The target was a ketosteroid isomerase-related protein from the Terrabacteria group.

Target sequence: MTKNQEFFQKVNEAFASGDVDFLMENLAEDIQWEMVGNQKIQGKESVMEMLEPMRGVTLKDYVTNNIITHGNVAVIEGKMTVPDDGKDKTYAFCDIYKLHKFKNGKIKELTAFLIEVDEA

Starting nanobody, numbered sequentially along the chain: EVQLVESGGGVVQPGGSLRLSCAASGFFFGGYTMSWVRQAPGKGPEWVSRIFPGGGTKLYADSVKGRFTISRDNSKNTLYLQMNSLRPEDTALYYCARDRQIGMIFISDVSSQGTLVTVSS

A model of the two together, with the target as the first chain:
């Protein structure tokens, strides 16, 4: 397992457990976070404000299918099921990360794709 | 019980203004990201604006930038949308939503029922 594979496993775990401190330590100051079809957030301070409400919140039924790394780019894809409006909803996600450099890099870009799916 | 109740919709002429309000109860309002969403007749939902808990970061869809202003008063548990220079294409059902960061995504886990805004001559 490469160092970047290990790093993105930790990033994935931090999202699942609401470890905002770990996430913030590993973002570039000029991070760009796009939620495709929704909005783009620019800068570490704005991302911190976005992430703070998830502090300590543990995701239930969060399944990572693949973590793919190549150079300074990574993809995390999987599924999660969350309660929504009195019933569970399942989402497929595919998130693309770019580090500011290949080795010991910080996340400079994140592009998130989210699709509601049926789990029948 | 978590509730969001919106008000302030109505009929206005093009170029007019409206102010929407969304009263929140049953949760710590100041800890949540809030958004406005609209749905025009025969179309899917369109995200309009988002404001983070501290109120320092405000985000807008390109279609409304410069015309709409989102704000919040955490002491009154109230979210606002000031809509200026309204156009016929702004005609829609407008509702407020509480957003949650879940993993790498936002979802709206509570929404109001909506208030109709009609822009016509």
């Amino acid at each position: 397992m490469t160092k970047n594979q290990e790093f993105f496993q930790k990033v994935n775990e931090a999202f699942a457990s609401g470890d905002v401190d770990f996430l913030m330590e590993n973002l570039a100051e000029d991070i760009q976070w796009e939620m495709v079809g929704n909005q783009k957030i620019q800068g570490k301070e704005s991302v911190m404000e976005m992430l703070e409400p998830m502090r300590g919140v543990t995701l239930k039924d969060y399944v990572t299918n693949n973590i793919i790394t190549h150079g300074n780019v990574a993809v995390i894809e999987g599924k999660m099921t969350v309660p929504d409006d009195g019933k569970d909803k399942t989402y497929a996600f595919c998130d693309i990360y770019k580090l500011h450099k290949f080795k010991n890099g910080k996340i400079k870009e994140l592009t998130a794709f989210l699709i509601e799916v049926d789990e029948a | 019980e978590v509730q969001l109740v919106e008000s302030g919709g109505g009929v206005v002429q093009p170029g007019g203004s409206l102010r929407l309000s969304c009263a929140a109860s049953g949760f710590f309002f100041g800890g949540y990201t809030m958004s406005w969403v609209r749905q025009a007749p025969g179309k899917g939902p369109e995200w309009v604006s988002r404001i983070f808990p501290g109120g320092g970061t405000k985000l807008y869809a390109d279609s409304v930038k410069g015309r709409f202003t989102i704000s919040r008063d955490n002491s009154k548990n109230t979210l606002y949308l000031q809509m200026n220079s309204l156009r016929p294409e702004d005609t829609a059902l407008y509702y407020c939503a509480r957003d949650r960061q879940i993993g790498m995504i936002f979802i709206s886990d509570v929404s109001s029922q909506g208030t109709l805004v009609t822009v016509s001559s």

All structures and binding effects described here were computed, not measured.

The first design changed binder Arg50 to Ser and scored far above the start, becoming the incumbent. Arginine had hydrogen-bonded to target Asn38 and Gln39, whereas serine kept only the Gln39 bond. New packing appeared elsewhere, against target Trp33, Ser46 and Glu49, so the smaller residue may have let this binder settle differently.

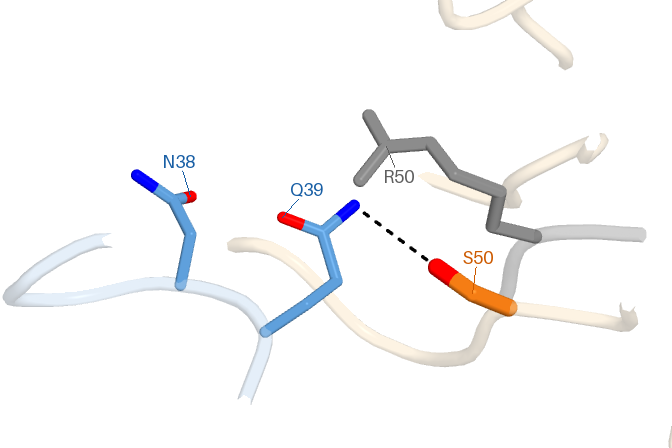
Arg50 to Ser, with the old side chain in gray, the new one in orange, and target Asn38 and Gln39 in blue. The close-ups each come from a single predicted structure, whose polar contacts are dashed; some don't hold up in repeat predictions, and the text doesn't count them.

Ser50 to Arg, Gly56 to Leu and Phe106 to Leu together scored far above the incumbent, and all were carried forward. The binder shifted on the target, and Arg50 regained its bond to target Asn38. Leu56 made side-chain and backbone contacts with target Glu49 where glycine had no stable partner, and the backbones of binder Gly55 and Thr57 also bonded to that glutamate. Leu106, like phenylalanine, lay against target Met35 and Met50. No single substitution could be credited.

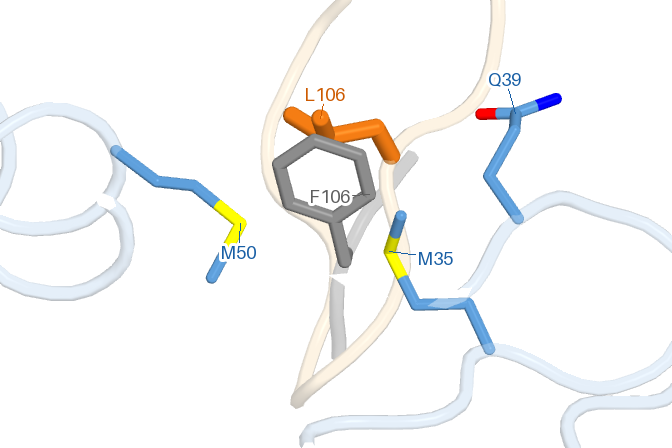
Phe106 to Leu, with target Met35, Gln39 and Met50.

With Gln101 to Leu, the design scored above the incumbent and replaced it. Both residues only grazed target Met50 and Leu51, with leucine also brushing Met54, while the backbone of binder Leu106 gained a bond to target Asn38. A nonpolar side chain plausibly suited this hydrophobic helical patch.

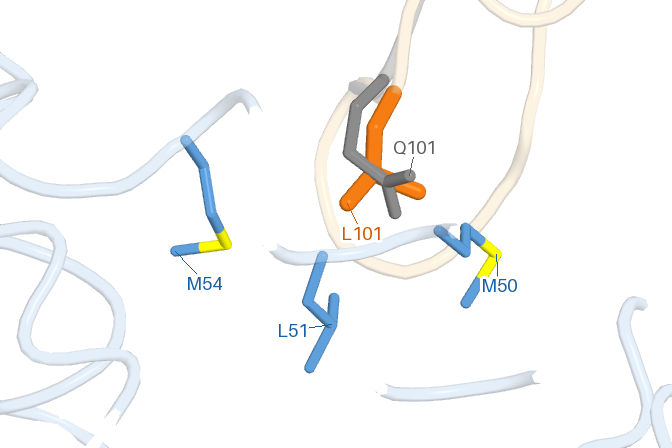
Gln101 to Leu, with target Met50, Leu51 and Met54.

Changing binder Pro53 to Arg gave a design that scored far below the incumbent. Proline had rested against target Glu49 and the target's own Pro53, and arginine kept only the latter contact. No salt bridge with the glutamate appeared, and the loop may have needed proline's rigidity.

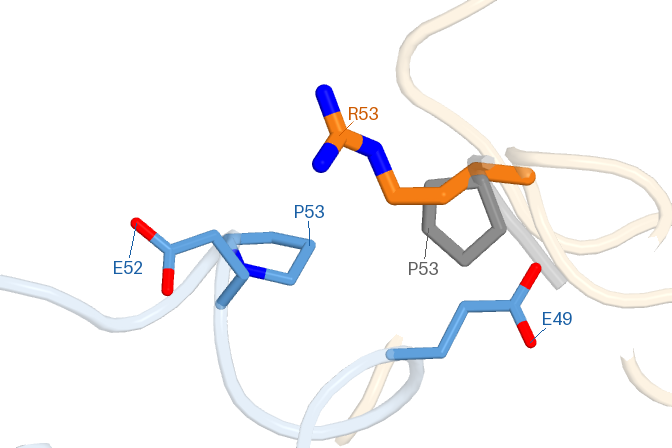
Binder Pro53 to Arg, with target Glu49, Glu52 and Pro53.

Lys58 to Thr scored about level with the incumbent and was not kept. Neither residue made lasting contact with the target, consistent with a position that contributed little to the interface.

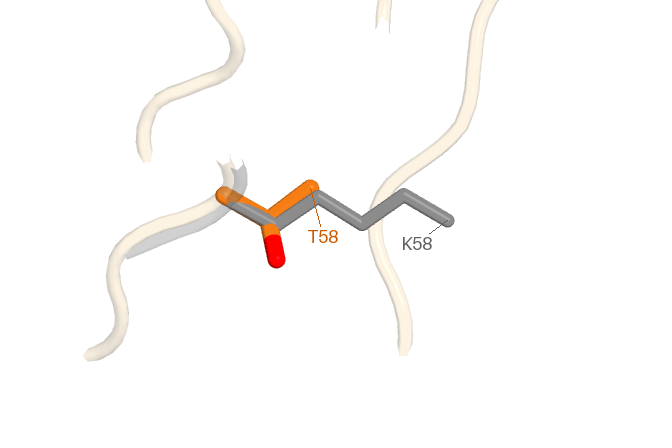
Lys58 to Thr, with no target residue near enough to be drawn.

A design carrying Gly55 to Tyr scored far below the incumbent. The glycine backbone had hydrogen-bonded to target Glu49, but tyrosine found no stable contact. Binder Trp47, Phe52 and Pro53 also lost packing against target Gln39, Ser46 and Glu49, respectively. The turn probably depended on a backbone shape that glycine adopts more easily.

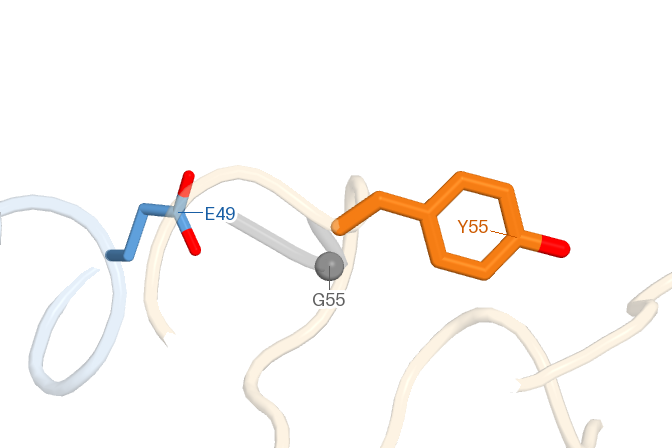
Gly55 to Tyr, with target Glu49.

Arg50 to Ser, now made in the incumbent, scored about the same as its parent, and arginine stayed. Hydrogen bonds to target Asn38 and Gln39 gave way to a faint contact with Gln39. Those bonds thus seemed dispensable, and the earlier benefit of serine apparently depended on the surrounding sequence or pose.

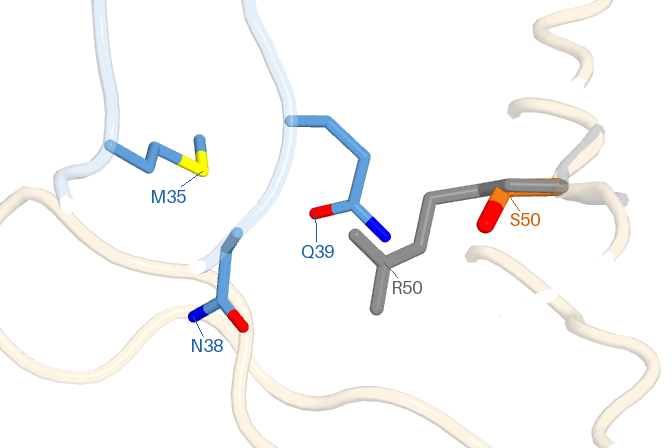
Arg50 to Ser, with target Met35, Asn38 and Gln39.

The combination of Arg50 to Asn, Leu56 to Ile and Leu101 to Ile scored below the incumbent. Asn50 bonded to target Gln39 but not Asn38. Ile56 kept the backbone bond to target Glu49 but lost the packing, while Ile101 sat more firmly against target Met50 and Leu51. Isoleucine branches closer to the backbone than leucine and may have fitted one of the loops less well, although the three effects were not separable.

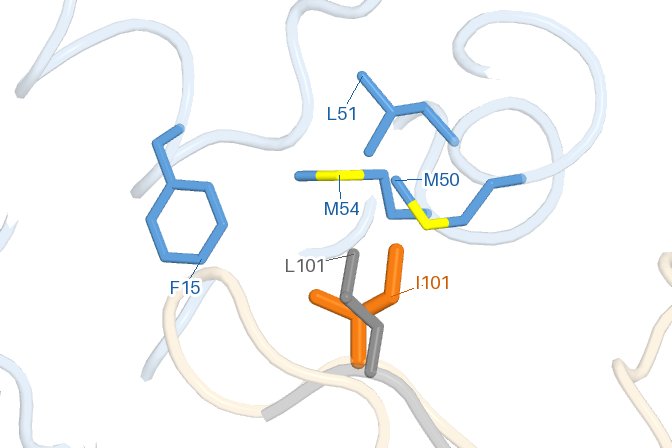
Leu101 to Ile, with target Phe15, Met50, Leu51 and Met54.

Met104 to Ala, Ile105 to Gly and Leu106 to Phe jointly scored far below the incumbent. Ala104 still met target Phe15 and Trp33 but no longer reached Asp95, Leu110 or Ala112. Ile105 had lain across target Met35, Ala112, Phe113 and Leu114, a surface that glycine only skimmed. Phe106 kept the contacts with target Met35 and Met50 but lacked the backbone bond to Asn38. Reduced hydrophobic coverage of the target's strands was a likely contributor.

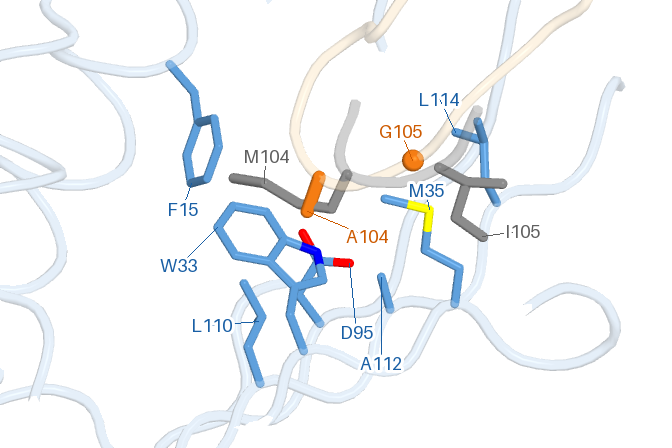
Met104 to Ala and Ile105 to Gly, with target Phe15, Trp33, Met35, Asp95, Leu110, Ala112 and Leu114.

On its own, Ile105 to Phe scored below the incumbent. The ring retained all of isoleucine's partners and added target Val36 and Asn38, so lost contacts did not explain the result. It may have been too bulky to sit comfortably against the strands.

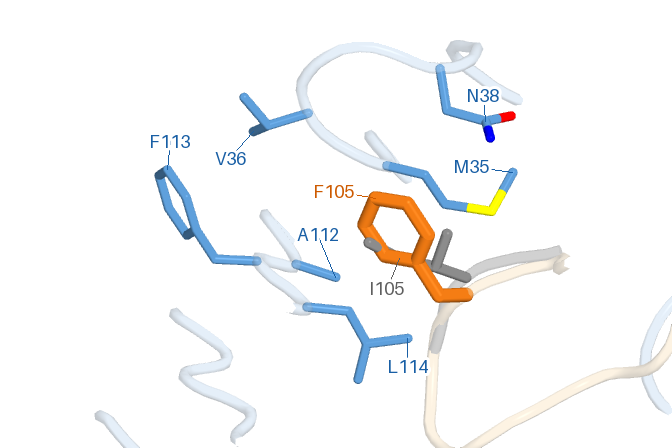
Ile105 to Phe, with target Met35, Val36, Asn38, Ala112, Phe113 and Leu114.

The design with Gly31 to Trp scored roughly on a par with the incumbent and was set aside. Tryptophan, like glycine, made only glancing contact with target Pro53, so its large ring added little at the edge of the site.

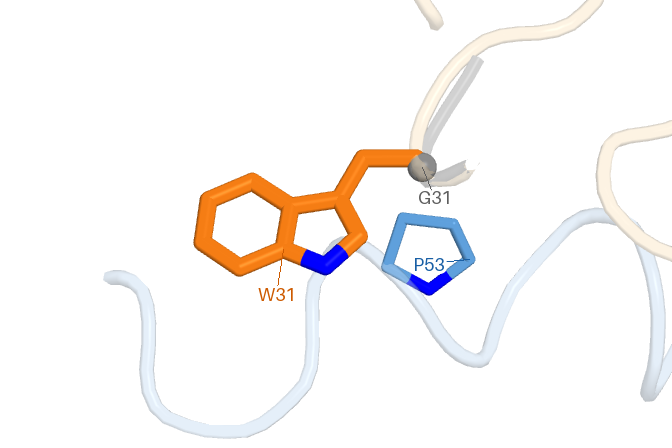
Gly31 to Trp, with target Pro53.

Changing Leu106 to Val put the score below the incumbent's. Valine preserved the packing against target Met35 and Met50 and the backbone bond to Asn38, leaving no clear cause in the contacts. Its shorter side chain perhaps filled the space by the methionines less snugly.

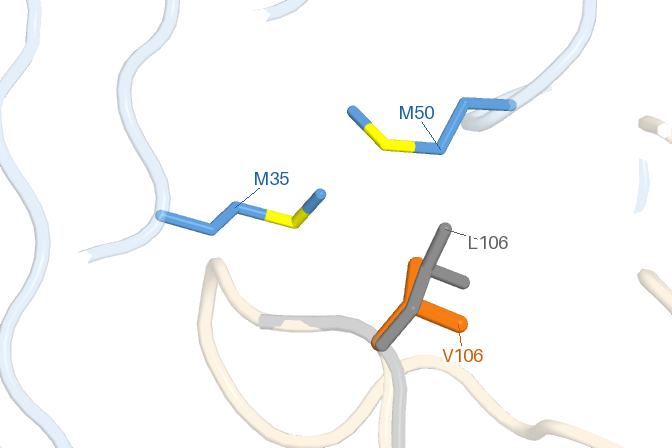
Leu106 to Val, with target Met35 and Met50.

When Arg50 to Ser, Met104 to Ala and Ile105 to Gly were combined, the design scored below the incumbent. Ser50 bonded only to target Gln39, Ala104 fell short of target Asp95, Leu110 and Ala112, and Gly105 offered only light contacts. Binder Leu106 also traded packing on target Met50 for Asn38. Since Ser50 alone had been neutral in this background, the two truncations were the likelier cause.

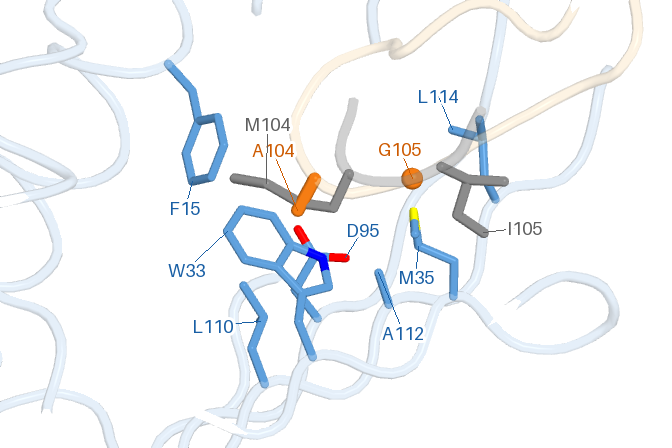
Met104 to Ala and Ile105 to Gly, shown against target Phe15, Trp33, Met35, Asp95, Leu110, Ala112 and Leu114.

A design with Phe52 to Pro, Arg100 to Leu and Ile107 to Ala scored far below the incumbent. Phe52 had spanned target Ile41, Ser46, Glu49 and Met50, and proline reached only the last two. Leu100 lost arginine's hydrogen bond to the backbone of target Pro83, and Ala107 lost the contact with target Leu114. The backbone bond from binder Gly54 to target Glu49 also disappeared. With losses so widespread, the drop could not be assigned to one substitution.

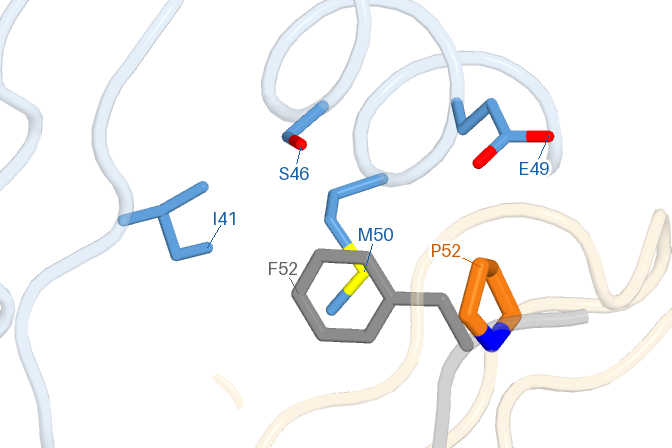
Phe52 to Pro, with target Ile41, Ser46, Glu49 and Met50.

Met104 to Ala alone scored about even with the incumbent, which kept methionine. Alanine retained the packing and backbone bond with target Trp33 while giving up Phe15, Asp95, Leu110 and Ala112. The long side chain therefore appeared optional. This pointed to Gly105 as the more costly of the paired truncations, although it was never tested alone.

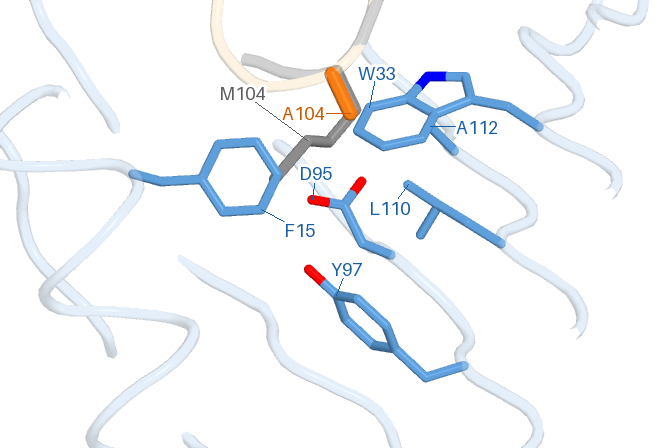
Met104 to Ala, with target Phe15, Trp33, Asp95, Tyr97, Leu110 and Ala112.

At the same position, Met104 to Val scored below the incumbent. Valine kept the backbone bond to target Trp33 and every packing partner except Asp95. Because alanine had lost more without penalty, shorter reach was an unlikely explanation. Branching next to the backbone may instead have strained the loop.

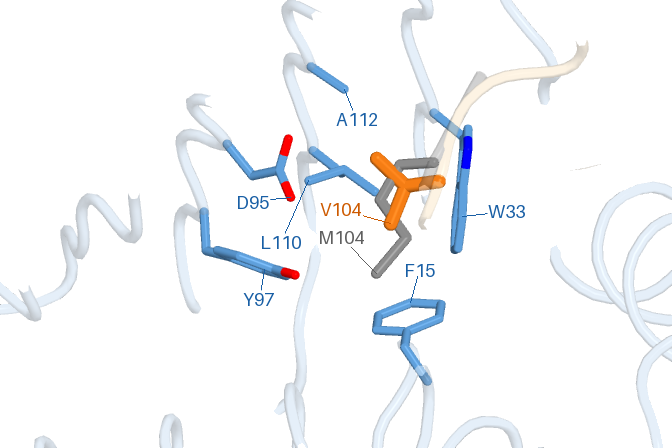
Met104 to Val, with target Phe15, Trp33, Asp95, Tyr97, Leu110 and Ala112.

Together, binder Pro53 to Glu, Leu56 to Asp and Gly103 to Gln scored below the incumbent. Glu53 and Asp56 both brought negative charge close to target Glu49, and Asp56 kept the backbone bond but not leucine's packing. Where Gly103 had only brushed the target, glutamine hydrogen-bonded to target Tyr62 and Asp95 and lay against Met80 and Phe93. Charge repulsion may have outweighed any benefit from Gln103, whose own effect remained unknown.

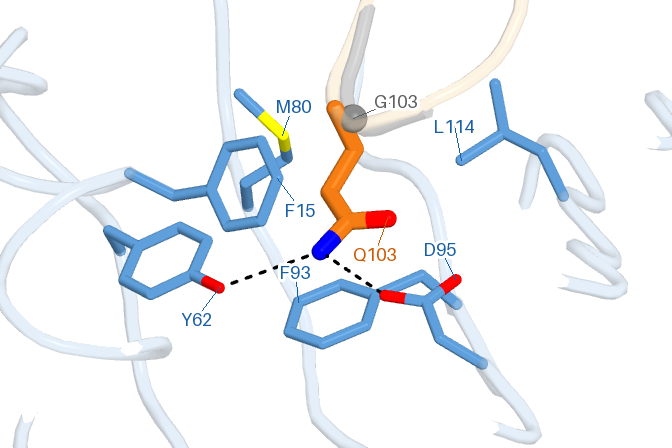
Gly103 to Gln, with target Phe15, Tyr62, Met80, Phe93, Asp95 and Leu114.

The best design overall was the third, which differed from the start by Gly56 to Leu, Gln101 to Leu and Phe106 to Leu. It scored far above the start, and its interface was predicted with confidence.

Final sequence: EVQLVESGGGVVQPGGSLRLSCAASGFFFGGYTMSWVRQAPGKGPEWVSRIFPGGLTKLYADSVKGRFTISRDNSKNTLYLQMNSLRPEDTALYYCARDRLIGMILISDVSSQGTLVTVSS

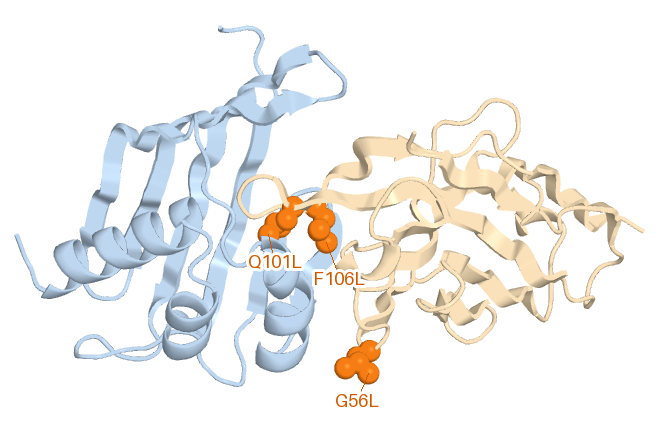
The whole final complex, with the target in pale blue, the binder in pale orange and the side chains that differ from the start as orange spheres.

The predictions favored a binder that held this target with two loops. In the first, binder Phe52 and Pro53 lay against the target helix, while the backbone of residues 54 to 57 hydrogen-bonded to target Glu49. The preferred form had an aromatic ring at 52, proline at 53, glycine at 55 and leucine at 56, although positions 52 and 56 were varied only alongside others.

In the second loop, the predictions favored nonpolar side chains of moderate size: Leu101 near target Met50, Leu51 and Met54, Ile105 across the target's strands, and Leu106 against target Met35 and Met50. Binder Arg100, Ile102 and Ile107 added contacts whose separate value was untested. Position 104 bonded through its backbone to target Trp33 and accepted methionine or alanine. Elsewhere in the final binder, position 50 accepted arginine or serine, and positions 31 and 58 were indifferent to the substitutions tried.

The predictions disfavored arginine at binder position 53, tyrosine at 55, valine at 104 or 106, and phenylalanine at 105. Combined substitutions also argued against glycine at 105 and acidic residues beside target Glu49. Side-chain shape and loop geometry appeared to matter more than additional contacts.